The surface this binder covers is a set of exposed strand edges, the hydrophobic side chains between them, and a loop trailing toward the end of the chain. It belongs to our target, a bacterial polymer-forming cytoskeletal protein.

Here is the target: MSKALKFTKEQKTNSFLSASVELEGKLTVKGGIRIDGTLNGFLESESTIFLGDTAVINAQIVTKSLVSSGKIKGSIAAEDTVNINYPGSVEGEIKTCNLSIEKDVFFNAKCQLLSPQNNHLPKKKKPKFPRKAIPNRD

And here is the starting minibinder: SSSITKIEPYKEDPDLYLVYKKIDGKLKVFAIIYEEDGRLHMEAVEEEEVDESELLSKEKSTTFVFKNNIIITFIN

This is the structural model for those sequences.
């Protein structure tokens, strides 16, 4: 698909896969998507993926942001945020800038922090570090 | 190569955990971990070089465990 086709009128696009859906393969969505069903394989969105509490995802996930109450095994690459909510679970790997996890979930993942290169600042509780103890700082 | 060398409480606010990495011989903080409103938060911060004298210990620690059900292992 060419770039010109991607720049048609901006509108919010939401896709939905119900709990009855079982998909094996690669799913790519340009807008947001809510998944309540089962997906095995690869899941990609340019926006936000929402996983409902019935979702079972065994996949490599690539997205901007993820909000999940579902069961995830695999890898998650989210350039902005990952939010994990009860009764969800995560096992595998995560790459993101911001991770928020409700206390009652099961979470066991290897994490790589992405640099906040787009001036993405922490939303809360930024410590102020003293200027270094190195004597020759100008 | 960047690797995590330590996760430890911040001495000025021990409810806040700092995540450090060492790159090219320089120790840098690059993430914070804290609890707020029943959620555990881990956020990337602007990297800041820190003197090694700020560390509480010299032992490596790459795993953060919260209430036995949340395990975060930093890699790279």

Every structure and outcome here comes from prediction rather than measurement.

One binder strand, around Met42, pairs with the target's backbone from Cys97 to Ile101. Another, from Asn69 to Ile75, runs along target Phe107 to Cys111, while binder Tyr10, Leu18 and Val29 meet Phe129 in the target's tail. Mutations are always in the binder, and each mutant is built on the current lead, initially this design.

We begin with Leu18 to His, Glu36 to Pro, Met42 to Leu and Asn69 to Arg, under which the interface is predicted to weaken. His18 lets go of target Phe129, and Leu42 keeps its backbone pairing but no longer reaches target Cys111. Arg69 loses hydrogen bonds to the target backbone at Lys103 and Val105. The binder shifts, and any of these losses could contribute.

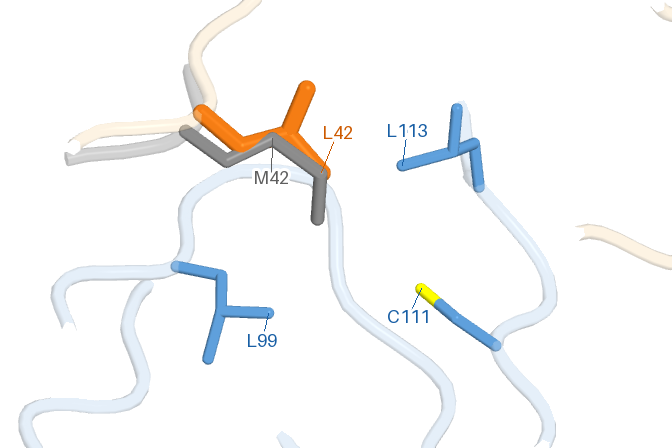
Met42 to Leu, with the old side chain gray, the new one orange, and target Leu99, Cys111 and Leu113 blue. Only one of the repeated predictions is pictured each time, with dashes for its possible hydrogen bonds; the discussion ignores those that don't recur across predictions.

Next come Leu40 to Gln and Thr73 to Ser, and predicted affinity sinks far below the current lead's. Gln40 keeps its backbone bond to target Ile101. Ser73, lacking threonine's methyl group, loses the packing against target Lys110 and the backbone bond to Ala109. Serine favors strands less, which may loosen this edge.

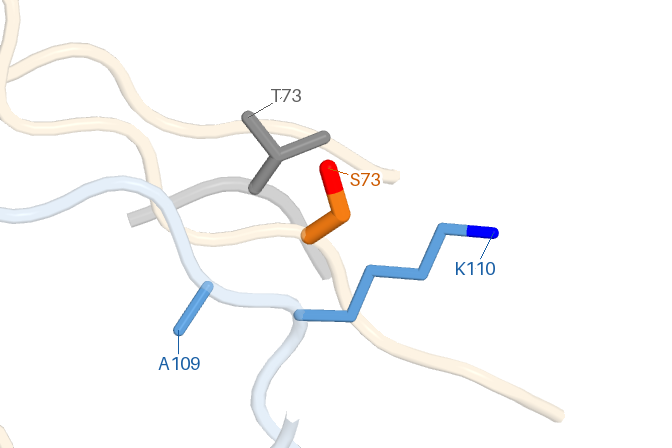
Thr73 to Ser, beside target Ala109 and Lys110.

With Glu36 to Gly and Asn69 to Lys, the modelled binder holds on much less tightly. Lys69 gains a salt bridge to target Asp104 but gives up asparagine's bonds to the neighboring backbone. The binder moves, and its Ala44 unpairs from target Cys97. A new salt bridge, then, guarantees little.

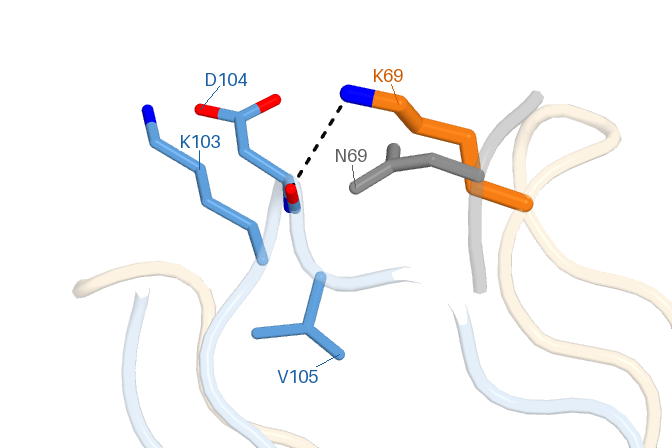
Asn69 to Lys, beside target Lys103, Asp104 and Val105.

Here is a mutant carrying Gly38 to Pro, Leu40 to Met, Ala44 to Glu and Ile70 to Phe, which is predicted to underperform the current lead badly. It cannot be placed reliably, so we reason from the old contacts. Proline may disturb the backbone pairing with target Lys103, and phenylalanine may crowd target Ile101 and Phe107.

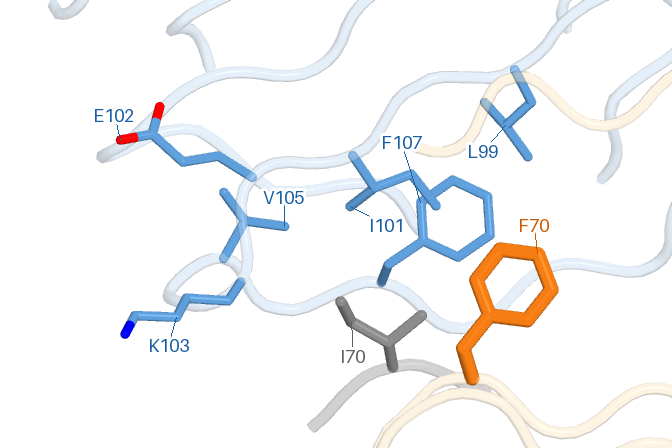
Ile70 to Phe, laid onto the earlier pose near target Ile101, Lys103 and Phe107.

Under His41 to Tyr, Met42 to Val, Ile70 to Glu and Thr73 to Met, the computed interface becomes far weaker. Tyr41 loses the hydrogen bond to target Ser100, and Val42 falls short of target Cys111. Glu70 abandons a largely hydrophobic patch, where a charge is probably unwelcome, and Met73 no longer pairs with the target strand.

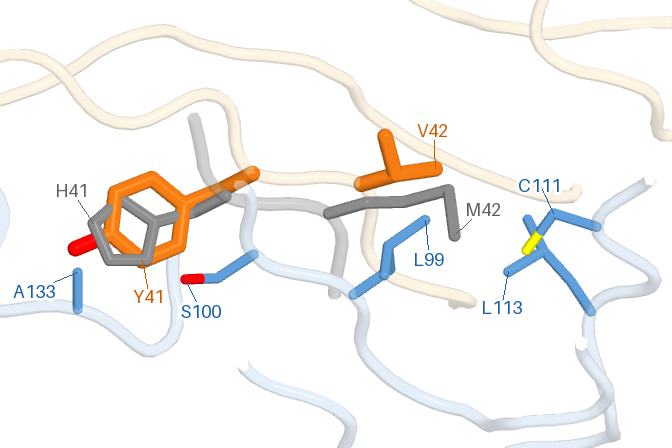
Met42 to Val and His41 to Tyr, with target Leu99, Ser100, Cys111 and Leu113.

Now take Gly38 to Asp, Val45 to Ile, Glu48 to Val and Phe66 to Trp. Predicted affinity rises above the current lead's. Asp38 keeps the backbone bond to target Lys103 and adds packing against this positive residue, which Trp66 touches as phenylalanine did. The larger Ile45 reaches target Phe129 as position 48 leaves it. We cannot divide the credit, and all four mutations carry forward.

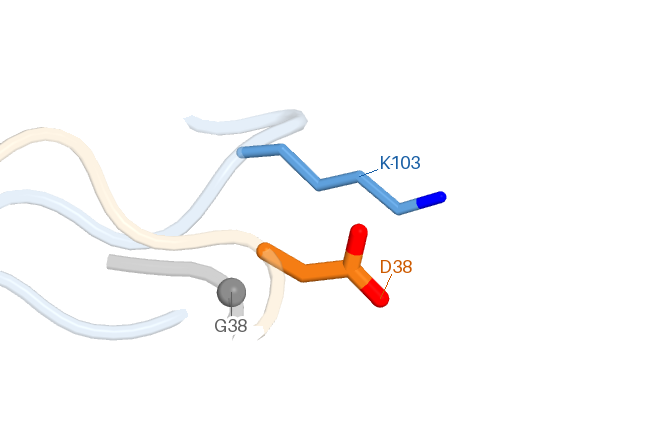
Gly38 to Asp, beside target Lys103.

With Tyr10 to Glu, Glu43 to Arg, Lys67 to Ala and Ile72 to Asn, binding is expected to be much looser. Glu10, Ala67 and Asn72 lose their predecessors' contacts with target Phe129, Lys103 and Phe107, respectively, while Arg43 only grazes the target. Offering polar groups to those two aromatic rings plausibly hurts.

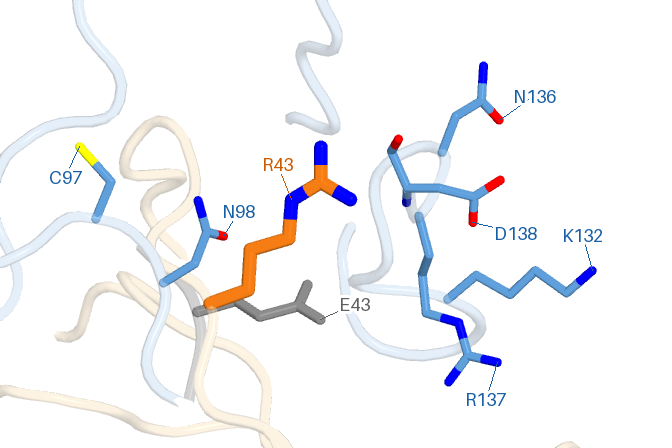
Glu43 to Arg, with target Cys97, Asn98 and Lys132.

This next mutant carries Glu8 to Gln and Tyr20 to Lys, and it outperforms the current lead in predicted binding. Neither position steadily touches the target before or after, so direct contacts do not explain it. Elsewhere, binder Ala31 gains target Leu113, and binder Tyr34 gains Arg131 and Ala133 in the tail. Both mutations join the current lead.

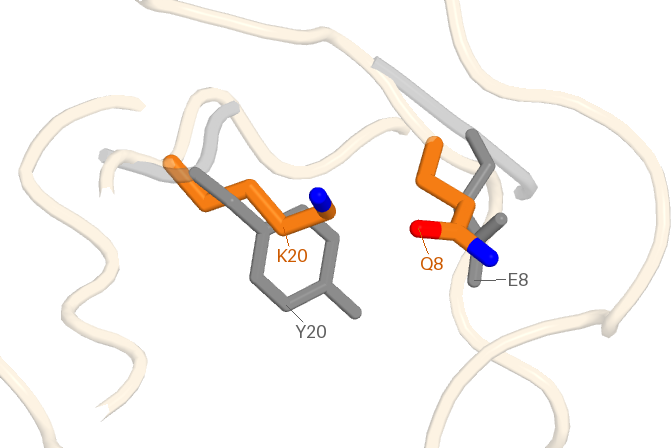
Glu8 to Gln and Tyr20 to Lys, with no target residue close enough to draw.

Under Asp13 to Glu, Leu16 to Asp, Tyr34 to Asp and Ile70 to Tyr, the predicted interface weakens sharply. No dependable arrangement emerges. Leu16 and Tyr34 both rest against the target's tail in the current lead, and small, charged aspartates probably cannot replace them. Tyrosine may also be too bulky beside target Ile101, Val105 and Phe107.

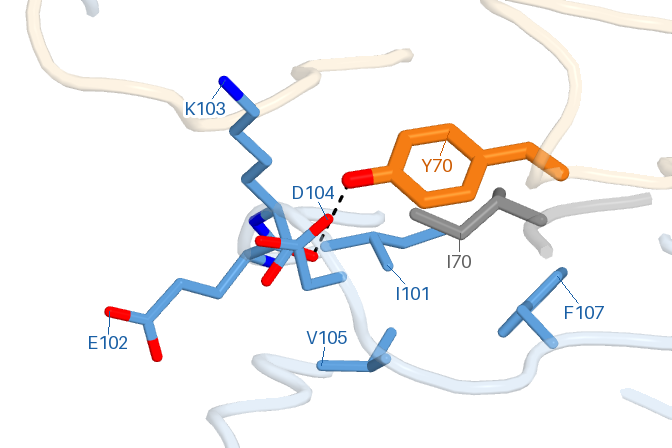
Ile70 to Tyr, with target Ile101, Val105 and Phe107.

For Leu16 to Asn with Arg39 to Lys, computed affinity drops below the current lead's. Arginine's branched tip supports hydrogen bonds to target Ile84, Asn85 and Ser100, plus a salt bridge to Glu102. Lysine has the same charge, yet merely leans on Glu102. Meanwhile, position 16 trades target Phe129 for Pro130, which may also matter.

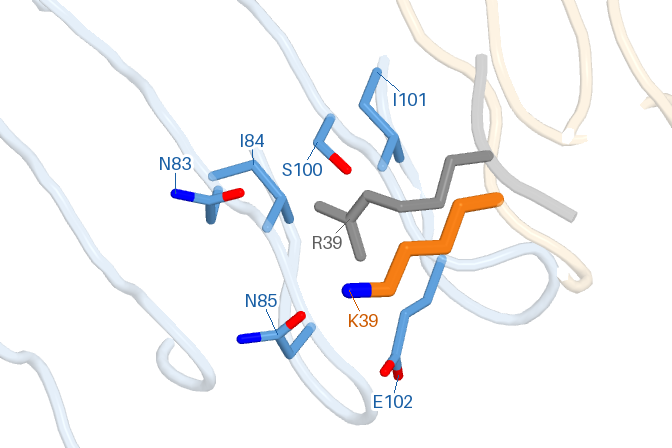
Arg39 to Lys, with target Ile84, Asn85, Ser100 and Glu102.

With Leu18 to Trp, Tyr34 to Val, His41 to Leu and Glu46 to Leu, the binder is predicted to grip far less tightly. Its placement is uncertain. Tryptophan might crowd target Phe129, and valine lacks tyrosine's reach and hydroxyl for engaging the tail.

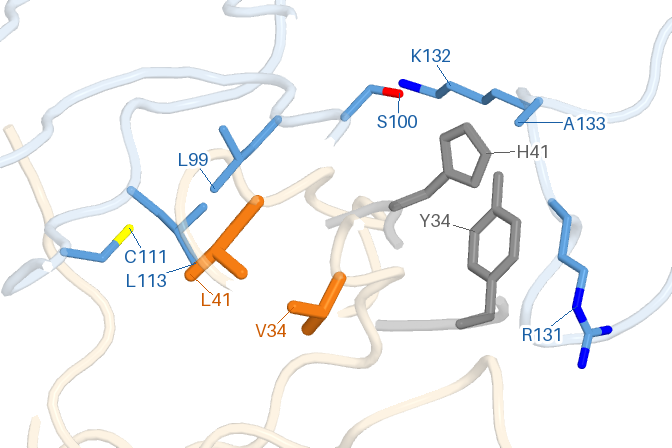
His41 to Leu and Tyr34 to Val, laid onto the earlier pose near target Ser100, Arg131 and Ala133.

Here we have Glu43 to Lys and Ala44 to Glu, a mutant that trails the current lead in modelled binding. Lys43 loses contact with target Lys132 and Ala133, perhaps through charge repulsion, and binder Tyr34 loses its hydrogen bonds to both. Glu44 stays paired with target Cys97 but exchanges Pro116 for Leu114.

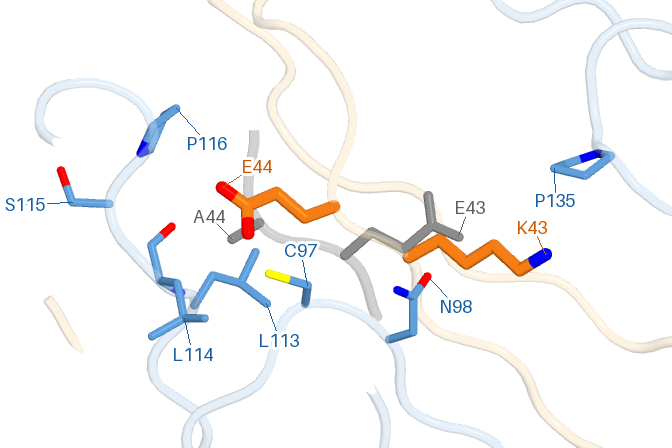
Ala44 to Glu and Glu43 to Lys, with target Cys97, Asn98, Leu114 and Pro116.

Under Asp38 to Val and Glu43 to Leu, the interface is expected to become much weaker. Both replace an acid beside a target lysine, Lys103 or Lys132, with a hydrophobic group. Valine may also suit the loop poorly, but without a trustworthy structure this is conjecture.

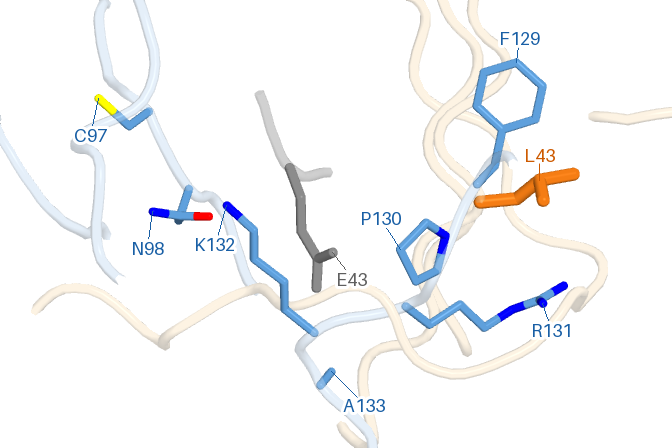
Glu43 to Leu, laid onto the earlier pose near target Asn98, Lys132 and Ala133.

For Tyr34 to Glu with Ile45 to Leu, predicted affinity falls far below the current lead's. Neither new side chain holds the target steadily, and as the binder shifts, its Tyr10 and Leu16 also lose target Phe129. The tail contacts may depend on one another.

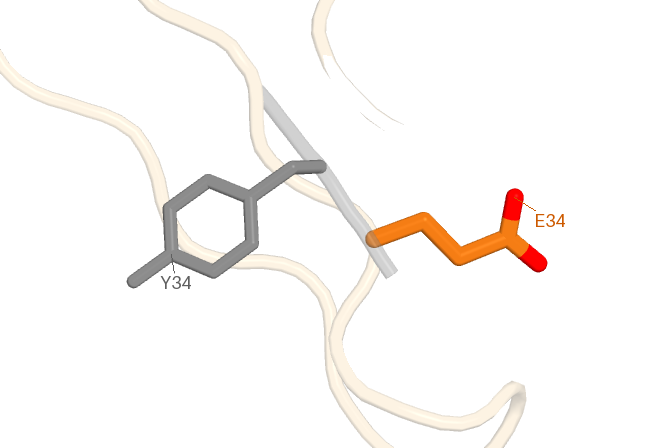
Tyr34 to Glu, with the old binder laid onto the new pose and no target residue close enough to draw.

With Phe30 to Ser and Glu43 to His, the modelled binder holds about as tightly, and the current lead stays. Ser30 only brushes target Leu113, while His43 swaps the bonds to the tail for one to target Asn98. Either the old contacts are dispensable or the new bond compensates.

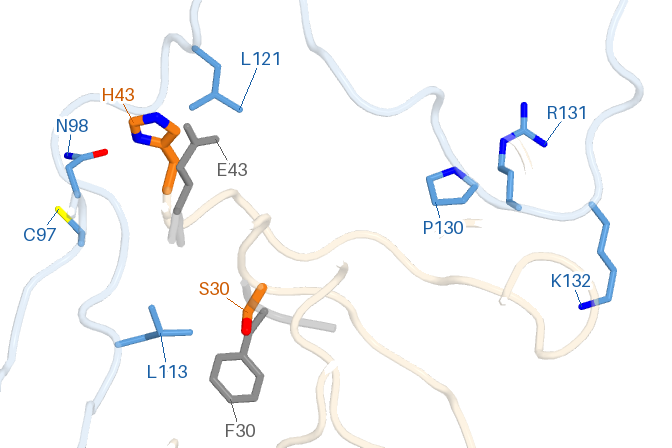
Glu43 to His and Phe30 to Ser, with target Asn98, Leu113 and Lys132.

Consider Glu36 to Tyr and Ile71 to Leu, a mutant predicted to bind far worse than the current lead. It finds no reliable placement. Glu36 hardly meets the target, whereas Ile71 pairs with target Phe107 and Ala109. Leucine's weaker strand preference might matter, but the contacts do not explain so large a drop.

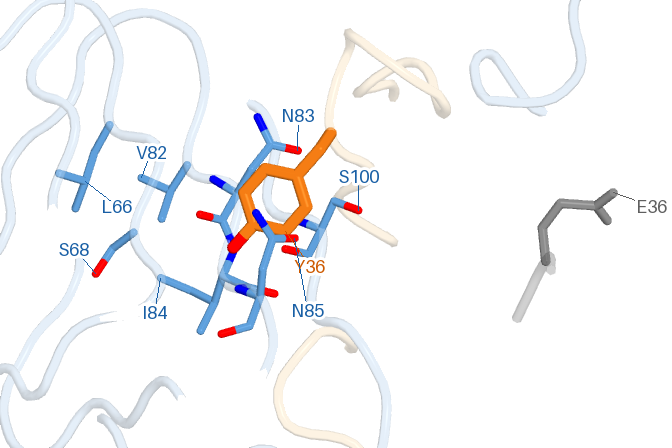
Glu36 to Tyr, laid onto the earlier pose near target Asn83, Ile84 and Asn85.

Our best design therefore carries Glu8 to Gln, Tyr20 to Lys, Gly38 to Asp, Val45 to Ile, Glu48 to Val and Phe66 to Trp. Its interface is confidently modelled, and it is predicted to bind better than the start.

Here is its sequence: SSSITKIQPYKEDPDLYLVKKKIDGKLKVFAIIYEEDDRLHMEAIEEVEVDESELLSKEKSTTFVWKNNIIITFIN

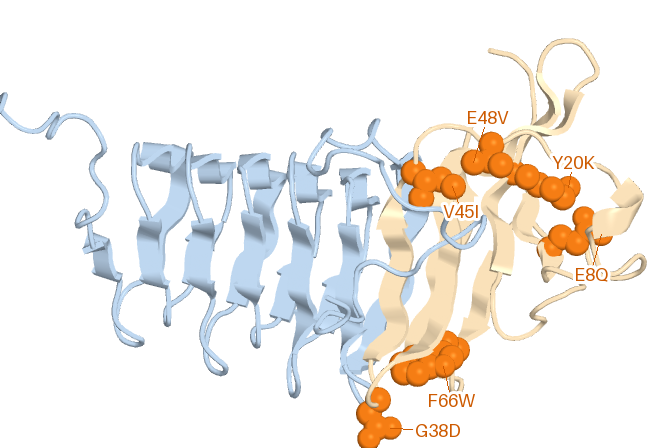
The final complex, with the target pale blue, the binder pale orange and the mutated side chains as orange spheres.

So what does this target want? The predictions favor two binder strands paired with its exposed edges, with hydrophobic Met42, Ile70, Ile72 and Phe74 covering target Leu99, Ile101, Phe107, Cys111 and Leu113, and strand-friendly Ile71 and Thr73 alongside. They favor Arg39 and Asn69 for hydrogen bonding, and accommodate Asp38 beside target Lys103. For the tail, they favor a hydrophobic cradle of binder Tyr10, Leu16, Leu18 and Ile45 around target Phe129, with binder Tyr34 holding the residues just beyond. Binder positions 30 and 43 allow some latitude.

Because the mutations come in groups, each preference is an inference. Still, the predictions argue against aromatic or charged residues at binder position 70, long positive ones at 69, small or acidic ones at 34, and changes that unzip the paired strands.